Student: The target is a bacterial DUF3601 domain-containing protein, possibly one domain of it: MSRFEVGKCYRVKKSFTALRDKFETGELLTYKESAYSRYDGITGHIFRDETPSTRVWDIYDGDTPDFGDLFEEVR

The starting antibody Fv, numbered sequentially along each chain, is: VH: QVQLQQSGAELVRPGASVTLSCKASGYGFFIFFIHWVKQTPVHGLEWIGTITVIFEKIAYNQKFKGKAILTAGKSSSTAYMELRSLTSEDSAVYYCTGGEDIAAYWGQGTLVTVSA VL: DVVMTQTPLSLPVSLGDQASISCRSSQSIVDIFGDTQLHWYLQKPGQSPNLLIYKVSNRYSGVPDRFSGSGSGTDFTLKISRVEAEDLGVYFCSQEVQLPLTFGGGTKLEIK

Predicted structure:
């Protein structure tokens, strides 16, 4: 269920707080990779912002967020 | 050549605390997780807990909650484990082990002896 | 907790023998990606454990091909086709699917 492609830029559609990081409407993020921790039960979608810093959208097992509600691809 | 270098042997008194360290070299600090493992002749290998670095999360074995406190220094490529309120049951060899996907790298172990 | 049961506890051999070590898990250790997180380690005398086999059957880098792993479900086997002196020590299996992470009790491979 990966909606992200490595190296592509995405815009945050609406502000939200993940488990670790905050995301604000309009921010531009370059997708790097996804990682899973079986020790924590968390999938992380890892981005680079423009500063550049790492941003992590981390999701617990069993949660089913709608990626399209939060991100849109920028061509 | 990735190495996990652990701190030296500890001889401590009951009731004290001790902090063990595990420093990663060869990769810098981008090992994805570090496990801490206790080894005794009676109980064998027991998992204490895991730090998952990128998520800044710690998972503990319920047996060791309150006994062990795991931390990591991002800038120093070093993981730490504090053992609190030591008793003779805490005498053991303690290992750190980790990697990107599997626990491929092991420290040399730290002997902790708790003696009255 | 997932209990990992190894047999035998001690395995005396002569150099050149084939050796076989069993590990049984008390429940499934297949993760959400379909990988079986069953790993084998060798702890030689005076050393820390060293990874031999990961995810049932994959030899770690530098591990000789005389080591092989197999199994499915809850039953797993490590085989050594021709035991050498450097293979002596204690073998452990482990699972990394369910917390707490657990290890087998060990199998000591030693000379008759």
């Amino acid at each position: 269920m990966s909606r992200f492609e490595v190296g592509k830029c995405y815009r945050v559609k609406k502000s939200f707080t993940a488990l670790r990081d905050k995301f604000e409407t309009g921010e531009l993020l370059t997708y790097k990779e996804s990682a899973y921790s079986r020790y924590d039960g968390i999938t992380g979608h890892i981005f680079r912002d423009e500063t550049p810093s790492t941003r992590v959208w981390d999701i617990y097992d069993g949660d089913t967020p709608d990626f399209g509600d939060l991100f849109e691809e920028v061509r | 050549q990735v190495q996990l270098q652990q701190s030296g042997a500890e001889l401590v008194r009951p009731g004290a605390s001790v902090t063990l360290s595990c420093k990663a070299s060869g990769y810098g600090f981008f090992i994805f997780f570090i496990h801490w493992v206790k080894q005794t002749p009676v109980h064998g290998l027991e998992w204490i807990g895991t730090i998952t670095v990128i998520f800044e999360k710690i998972a503990y074995n319920q047996k060791f909650k309150g006994k062990a406190i795991l931390t990591a220094g991002k800038s120093s490529s070093t993981a730490y484990m504090e053992l609190r309120s030591l008793t003779s049951e805490d005498s053991a060899v303690y290992y750190c082990t980790g990697g990107e996907d599997i626990a491929a790298y092991w420290g040399q172990g730290t002997l902790v002896t708790v003696s009255a | 907790d997932v209990v990992m049961t190894q047999t035998p506890l001690s395995l005396p051999v002569s150099l050149g023998d084939q050796a076989s070590i069993s590990c049984r898990s008390s429940q499934s250790i297949v993760d959400i990606f379909g990988d079986t997180q069953l790993h084998w380690y060798l702890q030689k005398p005076g050393q820390s454990p060293n990874l031999l086999i990961y995810k049932v059957s994959n030899r770690y880098s530098g591990v000789p091909d005389r080591f092989s792993g197999s199994g499915s479900g809850t039953d797993f086997t490590l085989k050594i086709s021709r035991v050498e002196a450097e293979d002596l020590g204690v073998y452990f299996c482990s699972q990394e699917v369910q917390l707490p992470l657990t290890f087998g009790g060990g199998t000591k491979l030693e000379i008759k």

How does it sit?

Tutor: Heavy F32 and F55 lie on the target's strands around A35 and S37, while light I32 and F33 meet target Y36. Both chains surround the target loop bearing R38 and Y39, with heavy D101 and light E96 forming salt bridges to R38. Every structure and change in binding here is computed, not measured.

Student: Heavy F55 covers target A35, S37, I42, G44 and V56. Does F55L improve binding, or is it a liability?

Tutor: It's predicted to be a severe liability. No reliable pose emerges. Leucine is still hydrophobic, but probably cannot replace a broad, flat ring on these strands.

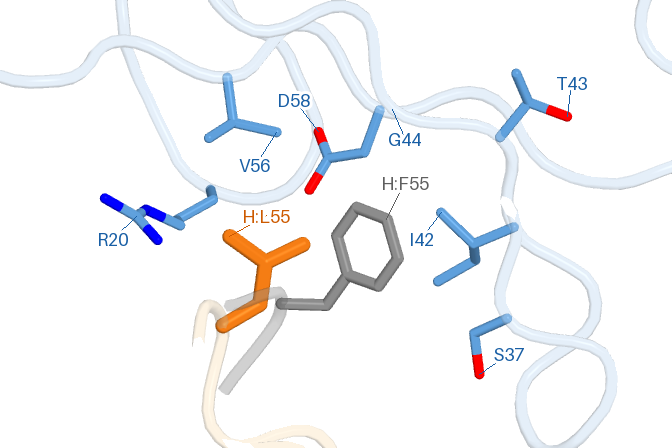
Heavy F55L is overlaid on the earlier pose near target S37, I42 and V56, with the old side chain gray, the new orange and target residues blue. Throughout, dashed lines are the polar contacts of just the one model drawn; the text follows the consensus of the predictions, so the two can differ.

Student: Light I32 rests on target Y36, and light Q98 has no lasting contact. Rank I32K with Q98V against the template, our best design so far.

Tutor: The mutant is predicted to be stronger and becomes the template. K32 keeps Y36 and adds a salt bridge to target D61, while V98 stays clear. Lysine's greasy stem and charged tip plausibly suit both neighbors, though neither mutation is isolated.

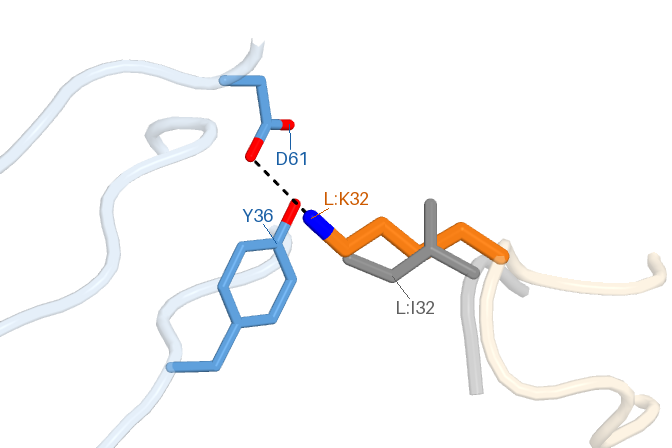
Light I32K is shown with target Y36 and D61.

Student: Heavy I58 grazes target D40, and light L101 packs against target Y39. Would heavy I58N with light L101Y be preferred?

Tutor: No, the template is predicted to bind far better. N58 makes no lasting contact, Y101 still meets Y39, and heavy F32 leaves the strands as heavy F30 and I31 engage. Tyrosine may crowd Y39, but either mutation could be responsible.

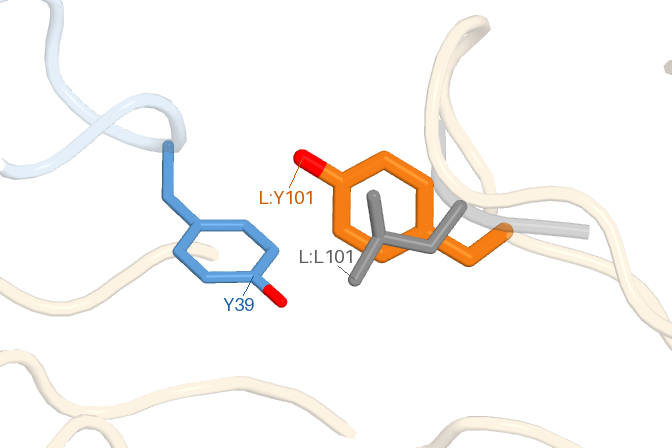
Light L101Y is shown with target Y39.

Student: Heavy I54 touches target I46 and V56 and makes a backbone hydrogen bond with R20. Light L99 brushes target Y39. What do heavy I54L and light L99I do?

Tutor: They loosen the modelled interaction. L54 keeps R20 and I46 but loses V56, and I99 still brushes Y39. Isoleucine's branching may fit heavy 54 better.

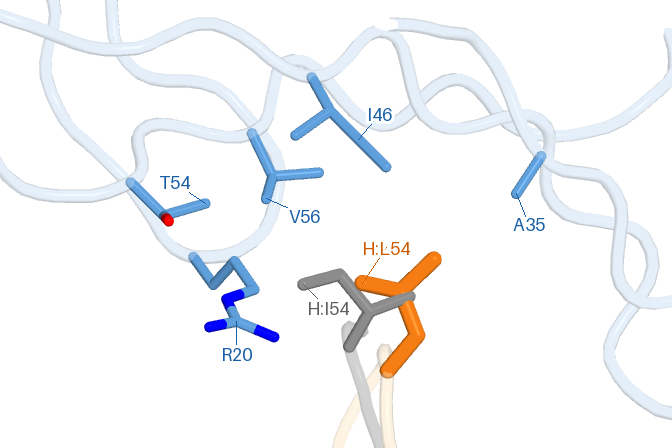
Heavy I54L is shown with target R20, I46 and V56.

Student: Light Q37 only skims target R38. Is binding better after Q37W?

Tutor: No, it's predicted to be much worse. W37 lies against R38, but heavy D101 loses its backbone hydrogen bond there, and light E96 stops packing on target Y39. The large ring probably disturbs the grip on this loop.

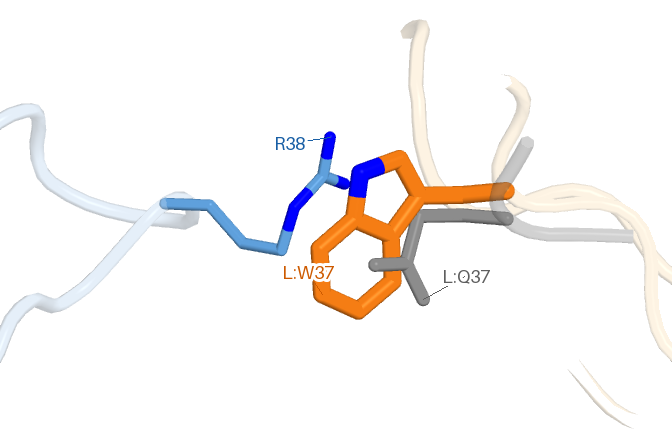
Light Q37W is shown with target R38.

Student: Heavy H35 hydrogen-bonds to target Y39 and, like light L101, packs against it. Heavy T52 hydrogen-bonds to target S37 and D40. Would heavy H35W and T52L with light L101V outcompete the template?

Tutor: No, that mutant is predicted to lose badly, and its placement is uncertain. Leucine lacks threonine's hydroxyl, and the other mutations reshape the space around Y39. Any of these could matter.

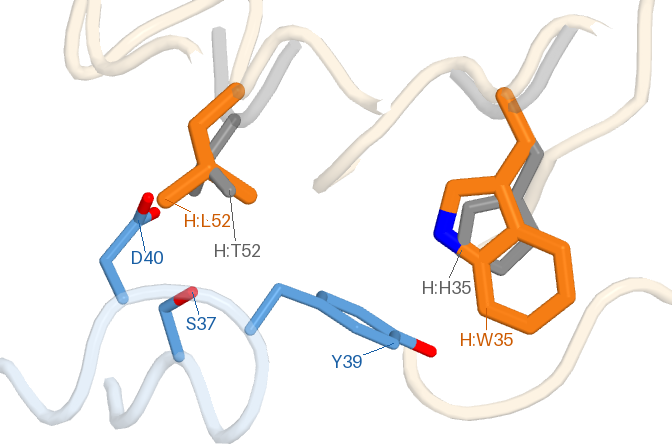
Heavy T52L and H35W are overlaid on the earlier pose with target S37, Y39 and D40.

Student: Light E96 has a salt bridge to target R38, hydrogen bonds with R38 and Y39, and packing against Y39. Is E96Q an improvement or a liability?

Tutor: It improves predicted binding and is carried forward. Q96 gives up the salt bridge but makes backbone hydrogen bonds with both residues. Heavy F30 settles on target I46, T54 and V56 as heavy F32 withdraws. A neutral amide may be cheaper to bury than an acid.

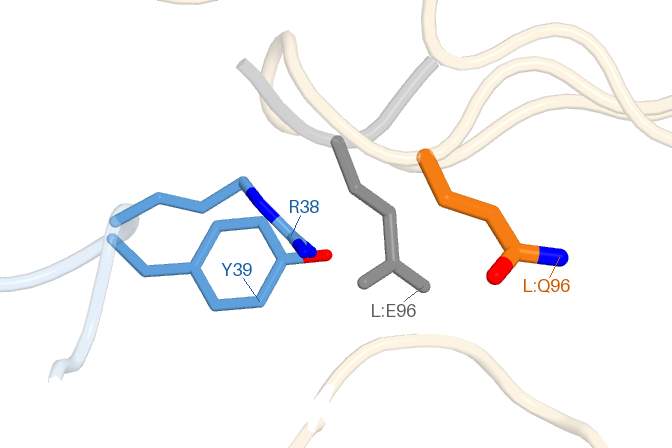
Light E96Q is shown with target R38 and Y39.

Student: Light Q37 still skims target R38. How does Q37W rank against this template?

Tutor: The template is predicted to be far stronger. W37 again presses on R38, and now heavy D101 loses its salt bridge and light K32 leaves target Y36. Crowding again seems likely.

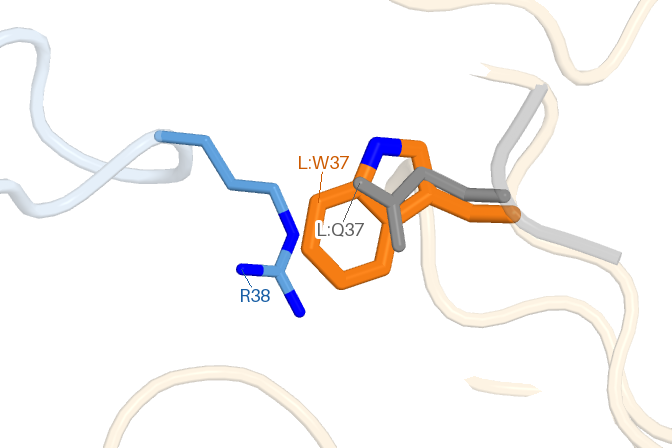
Light Q37W is shown beside target R38.

Student: Heavy E100 has no consistent target contact. Would E100T be preferred?

Tutor: No, its predicted binding is much weaker. The pose moves, T100 grazes target A35, Y36 and I46, and heavy I54 loses its bond with target R20. E100 may support its loop's shape, though the contacts don't establish that.

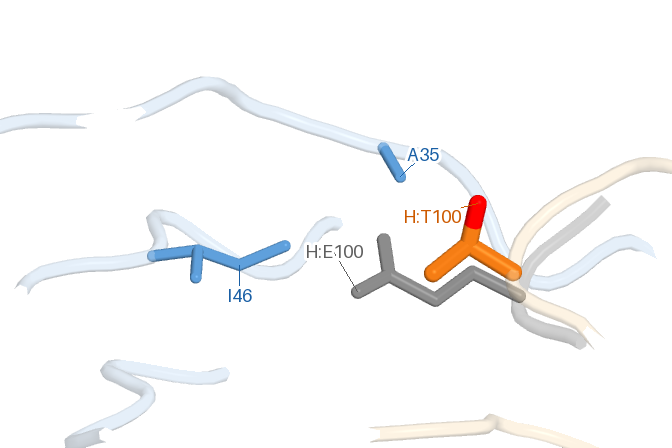
Heavy E100T is shown near target A35 and I46, with the old binder overlaid on the new pose.

Student: Heavy E56 now just brushes target R20, as light Q37 does R38. Say what heavy E56G with light Q37W does.

Tutor: It greatly loosens the predicted interaction. G56 stays marginal, W37 meets R38, and heavy F30 and I31 lose strand contacts. Tryptophan is the likelier cause, given its effect alone.

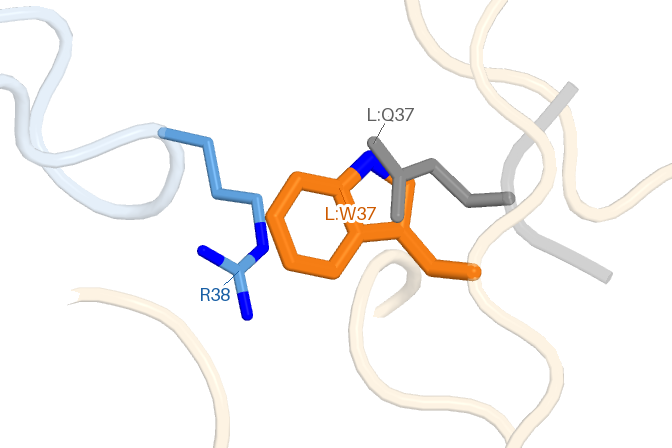
Light Q37W appears with target R38.

Student: Neither heavy G28 nor heavy F32 holds the target in this template. Is binding better after G28D with F32Y?

Tutor: No, it's computed to be worse. Y32 finds no partner, and D28 sits near target E33, where the two negative charges may repel.

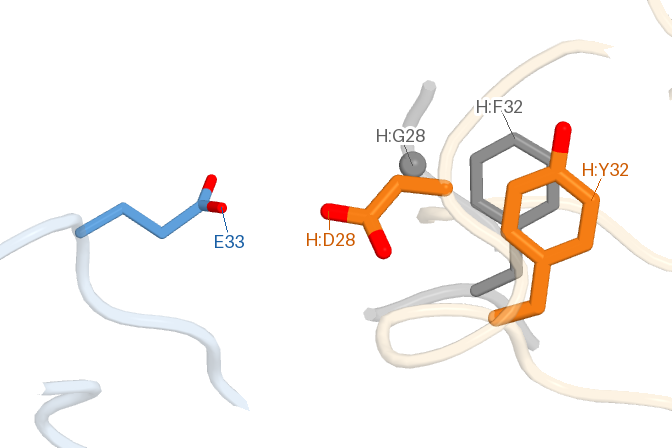
Heavy G28D and F32Y are shown with target E33.

Student: Heavy Y27 hydrogen-bonds to target E33, heavy E56 brushes target R20, and light V97 rests on target R38. Would heavy Y27G and E56G with light V97L outcompete the template?

Tutor: Yes, the predictions suggest so, and all three are kept. G27 loses E33, G56 still brushes R20, and L97 only grazes R38 and Y39. These contacts don't explain the gain.

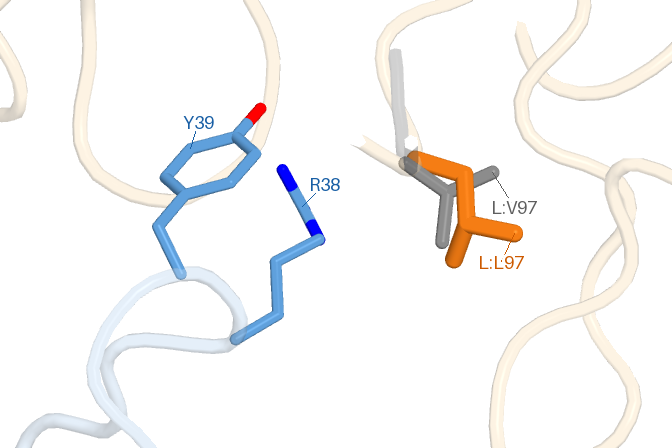
Light V97L is shown with target R38 and Y39.

Student: Heavy F32 is off the target, light L97 grazes target R38 and Y39, and light V98 grazes Y39. Does heavy F32Y with the light reversions L97V and V98Q help or hurt?

Tutor: It's a predicted liability. The light positions stay peripheral. Y32 hydrogen-bonds to target E33 and covers A35 and I46, but heavy F30 loses I46, T54 and V56. The rings may compete for that surface, though the reversions could also contribute.

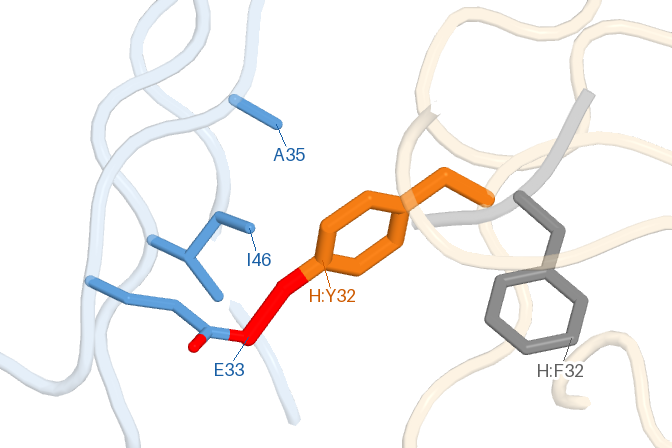
Heavy F32Y is shown with target E33, A35 and I46.

Student: Heavy I31 touches target E33 and A35, heavy F55 spans target S37, I42, T43, G44 and D58, and light L99 meets target Y39. Rank heavy I31V and F55A with light L99I against the template.

Tutor: The template is far stronger in the predictions. The pose changes, V31 and I99 lose contact, A55 moves to target D40, and heavy F30 leaves its patch. Losing the ring at 55 probably matters, as F55L suggests.

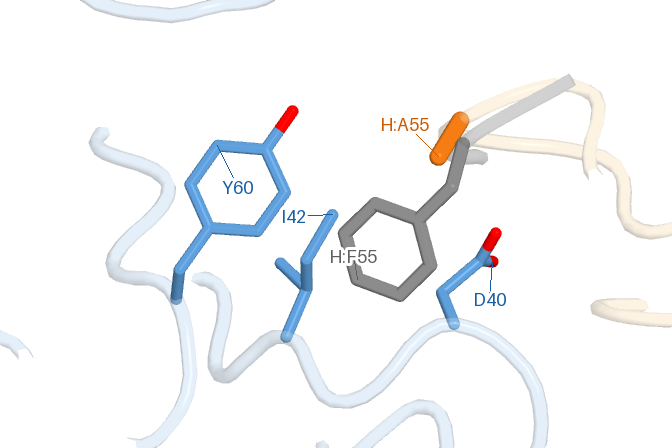
Heavy F55A is shown near target D40, I42 and Y60, with the old binder overlaid on the new pose.

Student: Heavy T52 hydrogen-bonds to target D40, while heavy F32 and light D35 have no regular partner. Would heavy F32Y and T52S with light D35N be preferred?

Tutor: No, the template is expected to bind better. Y32 reaches target E33 and A35, but heavy I31 loses A35 and F30 loses V56. S52 merely grazes D40, and N35 stays clear. Threonine's methyl may help aim its hydroxyl, but the effects aren't separated.

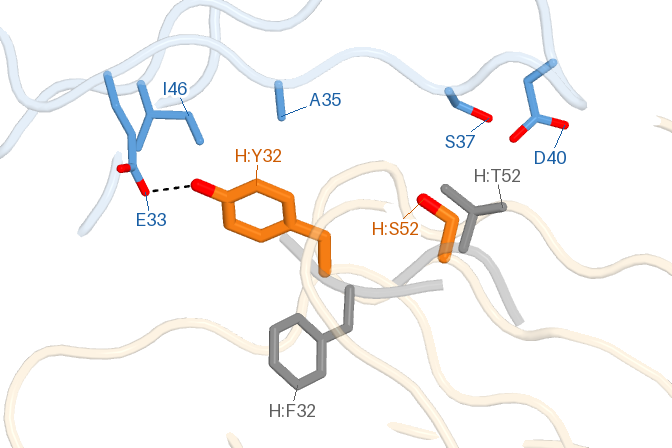
Heavy F32Y and T52S are shown with target E33, A35 and D40.

Student: Heavy I31 lies against target E33 and A35. What does I31H do?

Tutor: Nothing notable; the predicted interaction holds, and the template stays. H31 gains a hydrogen bond to E33 but gives up A35, plausibly an even trade.

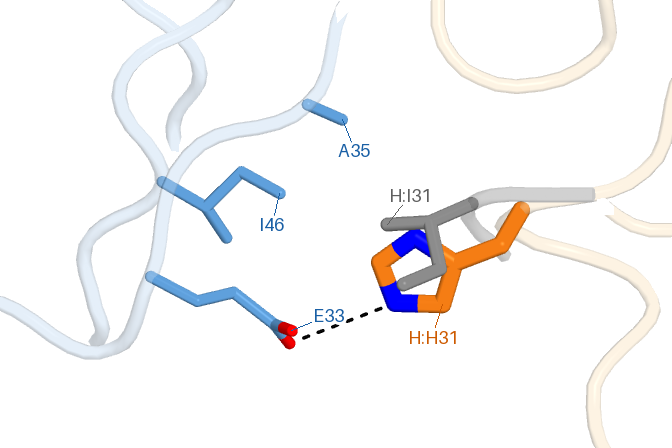
Heavy I31H is shown with target E33, A35 and I46.

Student: Which design is best overall?

Tutor: The one carrying heavy Y27G and E56G with light I32K, E96Q, V97L and Q98V. It has a confidently modelled interface and is predicted to bind far better than the start.

Its sequence is: VH: QVQLQQSGAELVRPGASVTLSCKASGGGFFIFFIHWVKQTPVHGLEWIGTITVIFGKIAYNQKFKGKAILTAGKSSSTAYMELRSLTSEDSAVYYCTGGEDIAAYWGQGTLVTVSA VL: DVVMTQTPLSLPVSLGDQASISCRSSQSIVDKFGDTQLHWYLQKPGQSPNLLIYKVSNRYSGVPDRFSGSGSGTDFTLKISRVEAEDLGVYFCSQQLVLPLTFGGGTKLEIK

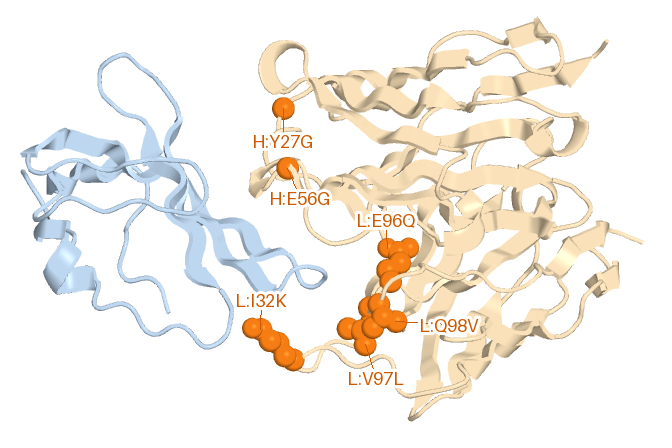
The final complex shows the target in pale blue, the binder in pale orange and side chains that differ from the start as orange spheres.

Student: What does this target want from a binder?

Tutor: On its strands, the predictions favor hydrophobic cover: phenylalanine at heavy 55 over I42 and G44, with heavy F30 and I54 over I46 and V56. Heavy 31 accepts isoleucine or histidine.

At the R38 to D40 loop, they favor a neutral amide at light 96. The best design also keeps heavy D101 paired with R38, heavy T52 bonded to D40, and heavy F33 and light L99 and L101 around Y39. Lysine at light 32 appears to suit target Y36 and D61.

The predictions argue most clearly against shrinking heavy F55, tryptophan at light 37 and threonine at heavy 100. An acid near target E33 and tyrosine at heavy 32 look unfavorable too, though both appear only alongside other mutations. A new contact seems worth little if it displaces those already holding the target.